Researcher: The target is the UPF0311 protein RS84_02041: MIEPSLEYVFEIRAEIAPDLHIGRGPEEKLSFTPVTGGTVHGPRLSGTVLSGGGDWAVERFGTAQLEARYLIKAADGAVIDILNRGYFRATPEVWSRMEAGEDVPEDDPGLYFRTAPVFQTDAPQHRWLAESQFVGLARDEDGAVCIRVFLLT

The starting binder is a nanobody: QVQLQESGGGLVQPGGSLRLSCAASGFTFSEHNMYWVRQAPEKGLEWVSTIDSEGGETYYADSVKGRFTVSRDNAKNTLYLQMNSLKPEDAAQYYCAKPTEFSFYSKDLYRGQGTQVTVSS

Backbone model:
């Protein structure tokens, strides 16, 4: 019986614009956050985040369910599609600190910001992205969402 | 539109007490969580306290826990902060604040002009 293990592979810094409020129902709030650019750095991938995608968020019962879609251009010119689903929630204290503009570290016990990205590419040198499962540890940082991506080995 | 007016600041000795008030108008006060934030000279905003829309849940920064008490009167559209055992570190401009109605990633607050709290030995 194997046990799961994780290998850090790269960090995505997705630059964002202010959210667009789509709607509010009795039990949910919907928004869209444009992705405007960014960078990718790490031992197994480097590149840039292309403008034009975004993150659709549905908040239910105090948790936002996230569905981000955007493109990465690797340093070698290959284009990689990402669908990054995840969950965000924060205690009222952590949320209050974030709204006041304070930094909140990713390991704060009142913060949960985790993703499960899925990648697509036909570039042979990046095929491992399209054949593997990943998790992301995310944080919000000065106009960007930063995601440390880990390969499930 | 949204208007928040703080009052009750002043000069106090260490260990003393002050009670701040915030009169709110231009929105349905009882439907919103409310915040106290403060700013010392040449520093960024620091979160002090949060109270939920109904007044049932209150939250405090570690630096003020046990000394400050937030409350609200929804019939009077008024937010309060009772500050006891004041320290020189508490000296700041204090603001009553309301977050924007916008989304998940927005980090913006409506706030008033503030009221100055000075603590001197």
């Amino acid at each position: 019986m194997i046990e799961p293990s994780l290998e850090y592979v790269f960090e995505i810094r997705a630059e964002i614009a202010p959210d667009l409020h789509i709607g509010r129902g009795p039990e949910e709030k919907l928004s869209f956050t444009p992705v405007t650019g960014g960078t990718v750095h790490g031992p197994r991938l480097s590149g840039t985040v292309l403008s034009g995608g975004g993150d659709w968020a549905v908040e239910r019962f105090g948790t936002a369910q996230l569905e981000a879609r955007y493109l990465i251009k690797a340093a070698d010119g290959a284009v990689i599609d990402i669908l990054n689903r995840g969950y965000f929630r924060a205690t009222p204290e952590v949320w209050s600190r974030m709204e006041a503009g304070e930094d909140v570290p990713e390991d704060d016990p009142g913060l949960y910001f985790r993703t499960a990205p899925v990648f697509q590419t036909d570039a042979p040198q990046h095929r491992w992205l399209a054949e593997s499962q990943f998790v992301g540890l995310a944080r919000d940082e000065d106009g960007a969402v930063c995601i440390r991506v880990f390969l499930l080995t | 539109q949204v208007q928040l007016q703080e009052s009750g600041g002043g000069l106090v000795q260490p260990g003393g007490s002050l009670r701040l008030s915030c009169a709110a108008s231009g929105f349905t006060f009882s439907e919103h969580n409310m915040y106290w934030v403060r700013q010392a000279p040449e520093k960024g905003l620091e979160w002090v306290s949060t109270i939920d829309s109904e007044g049932g849940e209150t939250y405090y920064a570690d630096s003020v826990k046990g000394r400050f008490t937030v409350s609200r009167d929804n019939a009077k559209n008024t937010l309060y902060l009772q500050m006891n055992s004041l320290k020189p570190e508490d000296a700041a401009q204090y603001y009553c604040a309301k977050p924007t109605e916008f989304s998940f990633y927005s980090k913006d607050l409506y706030r008033g002009q503030g009221t100055q709290v000075t603590v001197s030995s």

How does it sit?

Modeller: Its Tyr35, Trp47, Thr50, Tyr59 and Leu109 lie along a target helix running from Pro92 to Ala100. From CDR3, Phe104 and Tyr105 reach the target's strands, while Ser103 hydrogen-bonds to Asp19 in a target loop. Numbering is sequential along each chain, not by an antibody scheme. Structures and outcomes alike are computed, with each verdict resting on a predicted interface's score rather than an experiment.

Researcher: What does T50H do in CDR2?

Modeller: It scores far below the start. Thr50 hydrogen-bonds to target Ser96, and with histidine the binder cannot be placed reliably. The larger ring may not fit against the helix.

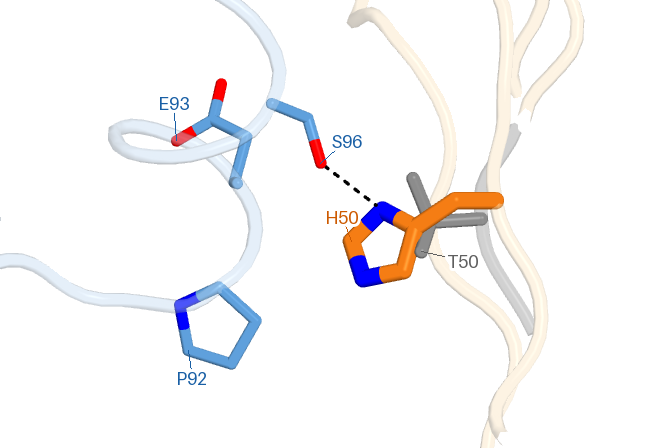
T50H near target Pro92, Glu93 and Ser96, with the old side chain gray, the new one orange and target residues blue. In every panel, a dashed line is a polar contact in that particular model; the description keeps to bonds found in a majority of the models.

Researcher: And Y35W+P99A+F102R+D108E?

Modeller: That scores below the start. In CDR1, Trp35 still lies against target Ser96 and Glu99, but trades tyrosine's hydrogen bond to Glu99 for one to the Ser96 backbone. The three CDR3 positions only graze the target before and after. The traded bond might matter, though this step doesn't isolate it.

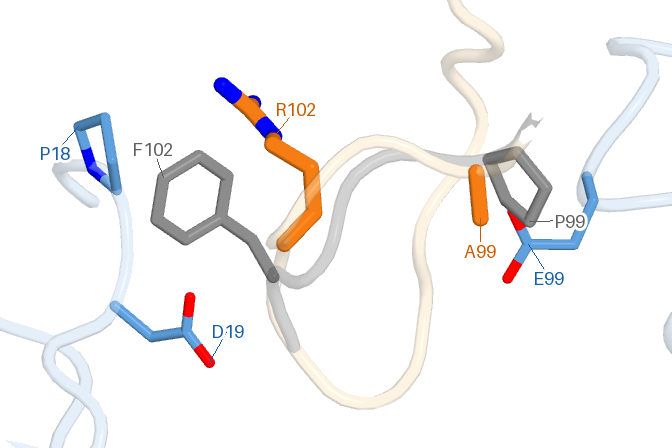
F102R and P99A near target Pro18, Asp19 and Glu99, with the old binder laid onto the new pose.

Researcher: What about L109W, late in CDR3?

Modeller: It falls far below the start. Leu109 rests against target Glu99, and tryptophan leaves no dependable model of the complex, suggesting limited room there.

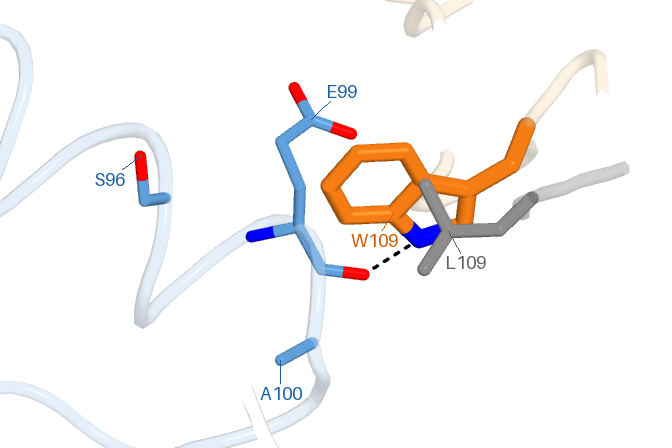
L109W beside target Ser96, Glu99 and Ala100.

Researcher: How does F102L+S106K fare in the same loop?

Modeller: About level with the start, which remains the current lead. Phe102 only brushes target His21, whereas leucine settles against target Lys29, with no evident benefit. Binder position 106 stays peripheral with either side chain.

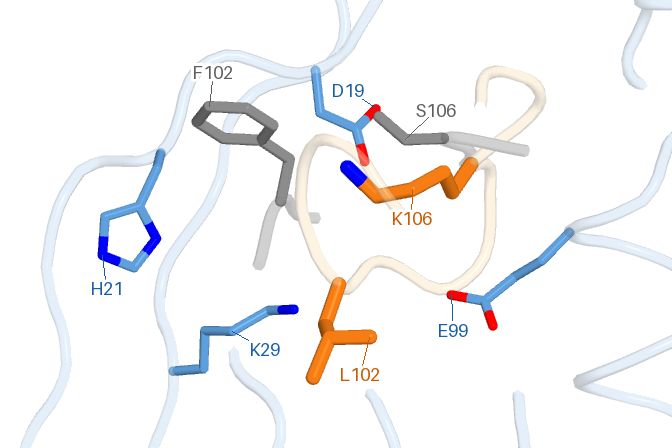
F102L and S106K with target Asp19, His21, Lys29 and Glu99.

Researcher: What happens with Y35V+Y59R+P99I+F102S?

Modeller: The design scores far below the start, and its placement is uncertain. It gives up two tyrosines that cover the target helix, Tyr35 at Ser96 and Glu99, and Tyr59 at Pro92 and Glu93. Losing those broad rings seems a likelier cause than changing the two marginal CDR3 residues, but the effects can't be separated.

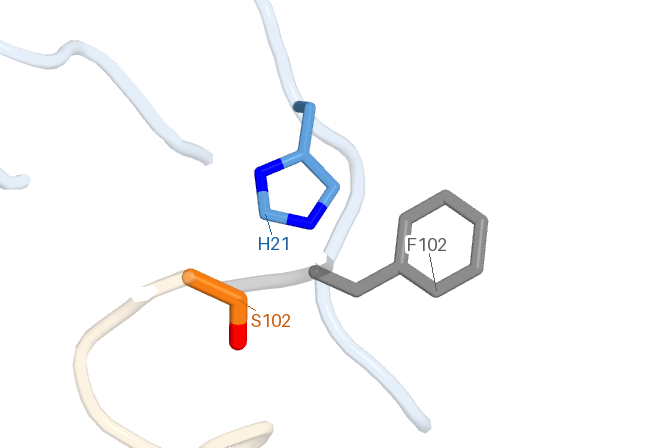
F102S next to target His21.

Researcher: And Y35S+F104R+Y105F+S106M?

Modeller: This comes in below the start. Arg104 forms a salt bridge with target Asp140 but abandons phenylalanine's contacts with Ala64 and Phe88. Phe105, lacking a hydroxyl, loses the bond to target Asp55 and keeps Ile16 while leaving Thr33 and Val145. Ser35 bonds to target Ser96 without tyrosine's packing, and Met106 stays marginal. The new polar contacts apparently don't repay the losses.

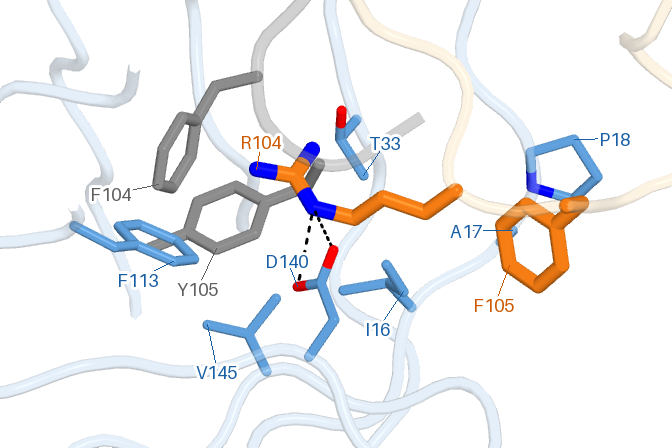
Y105F and F104R near target Ile16, Thr33, Asp140 and Val145, with the old binder laid onto the new pose.

Researcher: What does K107R do in CDR3?

Modeller: It scores above the start and becomes the current lead. Lysine only skims target Met98, Glu99 and Asp140, while arginine lies against the first two and forms a salt bridge with Asp140. The charge is unchanged, so arginine's reach and broad guanidinium group probably make the difference.

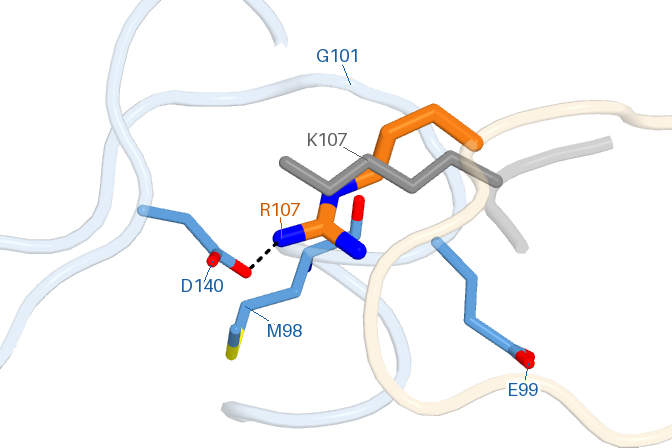
K107R among target Met98, Glu99, Gly101 and Asp140.

Researcher: With that in place, what about T100V+F102E+F104L+L109V?

Modeller: It scores far above the current lead, and all four CDR3 mutations carry forward. In the K107R design, Phe102 lies against target His21, Lys29, Ser31 and Glu59. Glutamate keeps His21 and pairs its negative charge with target Arg24 and Lys29. Leu104 retains the nonpolar contacts with target Ala64, Phe88 and Trp95.

Val109 keeps target Ala100 but leaves Glu99, and Val100, like threonine, makes no lasting contact. Binder Tyr35 and Trp47 now also meet Ala100, and framework Leu45 reaches target Gly101. Charge matching and a closer fit on the helix may both help, but no single mutation can take the credit.

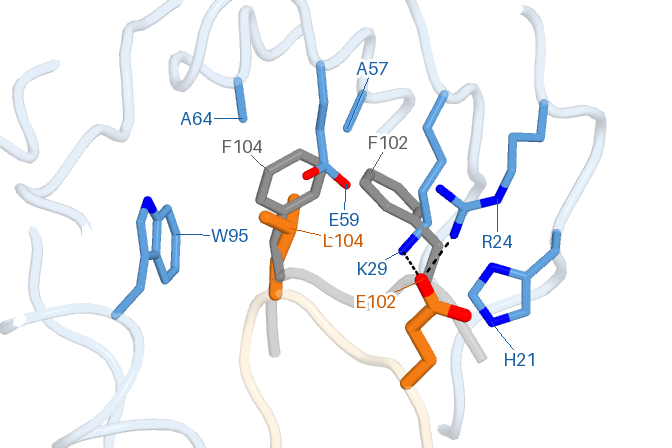
F104L and F102E with target His21, Arg24, Lys29, Glu59, Ala64 and Trp95.

Researcher: How does Y59S+L104V compare?

Modeller: It lands far below the current lead. In CDR2, Ser59 loses tyrosine's contact with target Pro92. Val104 keeps target Phe88 and the backbone bond to Asp19 but no longer reaches Glu59, Ala64 or Trp95. Either side chain, or both, may be too short.

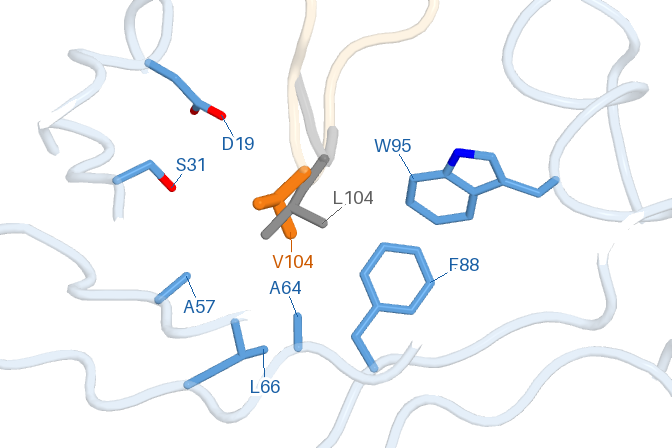
L104V with target Asp19, Ala64, Phe88 and Trp95.

Researcher: And L104N+Y105H+D108R+V109A?

Modeller: That step also scores far below the current lead. Polar Asn104 exchanges leucine's packing for a hydrogen bond to target Ser31. His105 still bonds to target Asp55 but loses Ile16, Phe88 and Phe113. Arg108 removes a like-charge pairing with target Asp142, and Ala109 still meets target Ala100. Reduced nonpolar contact at binder positions 104 and 105 is a plausible cause.

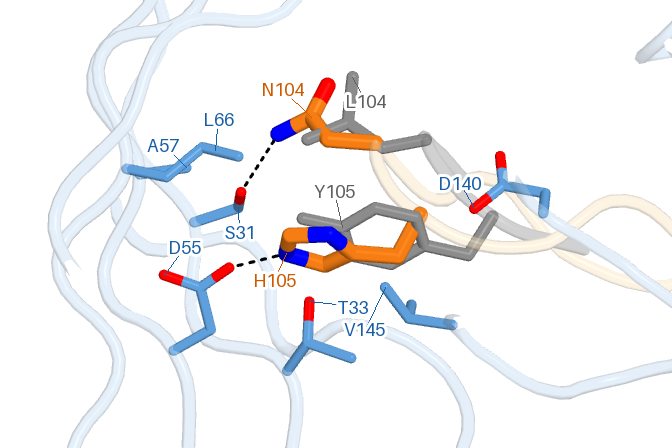
Y105H and L104N near target Ser31, Thr33, Asp55, Leu66 and Val145.

Researcher: What about R107Y alone?

Modeller: It scores below the current lead. Arginine's salt bridge to target Asp140 and its contact with Met98 disappear, and tyrosine finds no consistent partner. Together with the lysine comparison, this suggests the position needs both positive charge and reach.

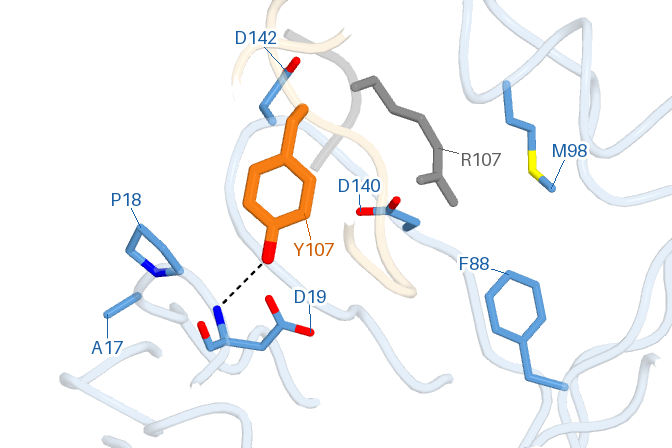
R107Y with target Asp19, Phe88, Met98 and Asp140.

Researcher: What comes of P99R+E101D, early in CDR3?

Modeller: The pair scores above the current lead and is kept. Binder Pro99 simply rests against target Glu99, whereas arginine adds a salt bridge. The shorter Asp101 largely withdraws from target Pro18, and binder Ser103 engages target Asp19 more fully. The new bridge may explain the gain, though neither mutation is isolated. Binder Glu102 loses its bridge to target Arg24, so that pairing looks dispensable.

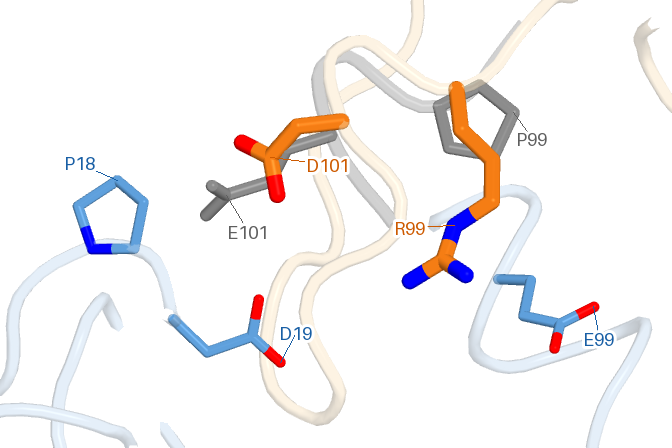
P99R and E101D beside target Pro18, Asp19 and Glu99.

Researcher: Does the charge reversal D108K change anything?

Modeller: It scores about the same, so the current lead stays. Neither side chain holds a contact with the target, which probably explains why charge matters little at this CDR3 position.

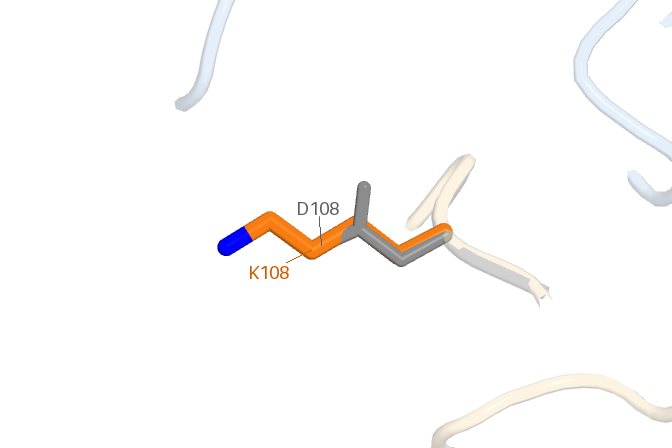
D108K, with no target residue close enough to draw.

Researcher: And Y105R?

Modeller: It drops far below the current lead. Arginine keeps target Ile16 and Val145 and forms salt bridges with Asp55 and Asp140, but loses tyrosine's contacts with Phe88 and Phe113. Binder Ser103 also loses its bond to the backbone of target Asp19. This largely nonpolar patch seems to need tyrosine's ring more than added charge pairs.

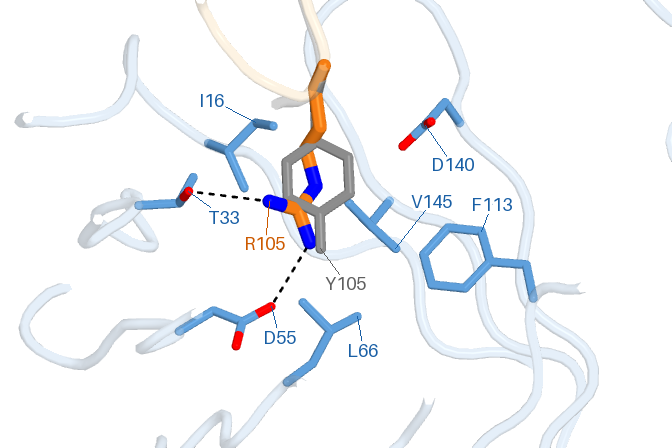
Y105R among target Ile16, Thr33, Asp55, Phe113, Asp140 and Val145.

Researcher: How about Y35R+Y59N+E102H+S103T?

Modeller: It scores far below the current lead, with no trustworthy arrangement of the complex. Both helix-facing tyrosines are replaced, along with the CDR3 residues that bond to target Lys29 and Asp19. The contacts can't show which mutation costs most.

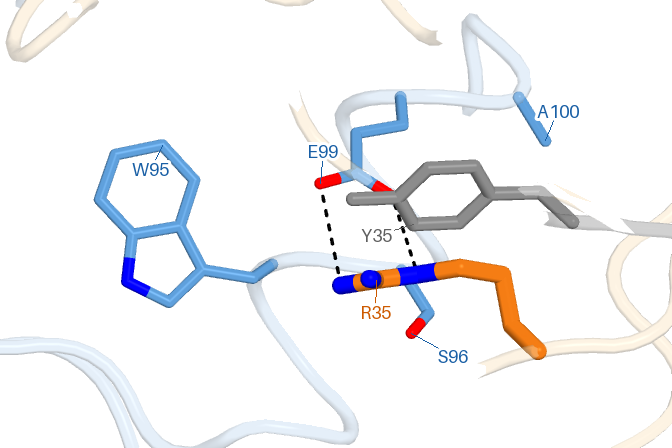
Y35R near target Trp95, Ser96, Glu99 and Ala100.

Researcher: Which design is best overall?

Modeller: The one carrying P99R+T100V+E101D+F102E+F104L+K107R+L109V, all in CDR3. It scores far above the start, and its interface is predicted with confidence.

Its sequence is: QVQLQESGGGLVQPGGSLRLSCAASGFTFSEHNMYWVRQAPEKGLEWVSTIDSEGGETYYADSVKGRFTVSRDNAKNTLYLQMNSLKPEDAAQYYCAKRVDESLYSRDVYRGQGTQVTVSS

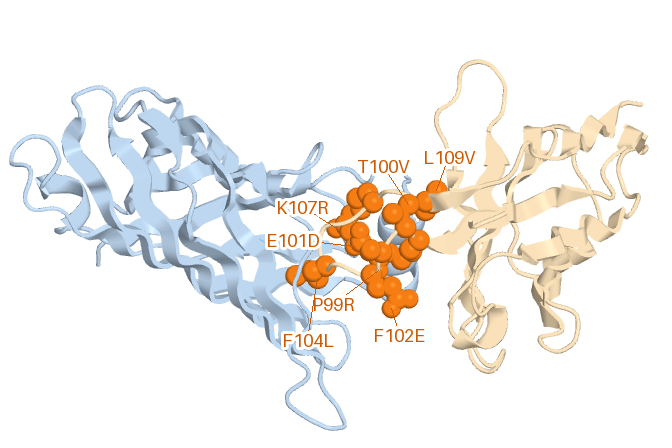
The whole final complex, with the target pale blue, the binder pale orange and side chains that differ from the start as orange spheres.

Researcher: So what does this target want from a binder?

Modeller: Along the target helix, the predictions favor aromatic cover from binder Tyr35, Trp47 and Tyr59, a small hydrogen-bonding Thr50, and a compact aliphatic residue at 109. Trp47 is never varied, however, and those tyrosines change only alongside other mutations.

Against the strands, they favor a nonpolar residue such as leucine at binder position 104, long enough to reach target Ala64, Phe88 and Trp95, and Tyr105, whose ring meets the target's phenylalanines while its hydroxyl bonds to Asp55. Around that core, binder Arg99 and Arg107 pair with target Glu99 and Asp140, while binder Glu102 and Ser103 hydrogen-bond to target Lys29 and Asp19. Binder position 108 tolerates either charge.

The predictions disfavor bulky rings at binder positions 50 and 109, losing Arg107, combinations that remove the helix-facing tyrosines, and trading nonpolar packing at 104 or 105 for polar contacts, even salt bridges.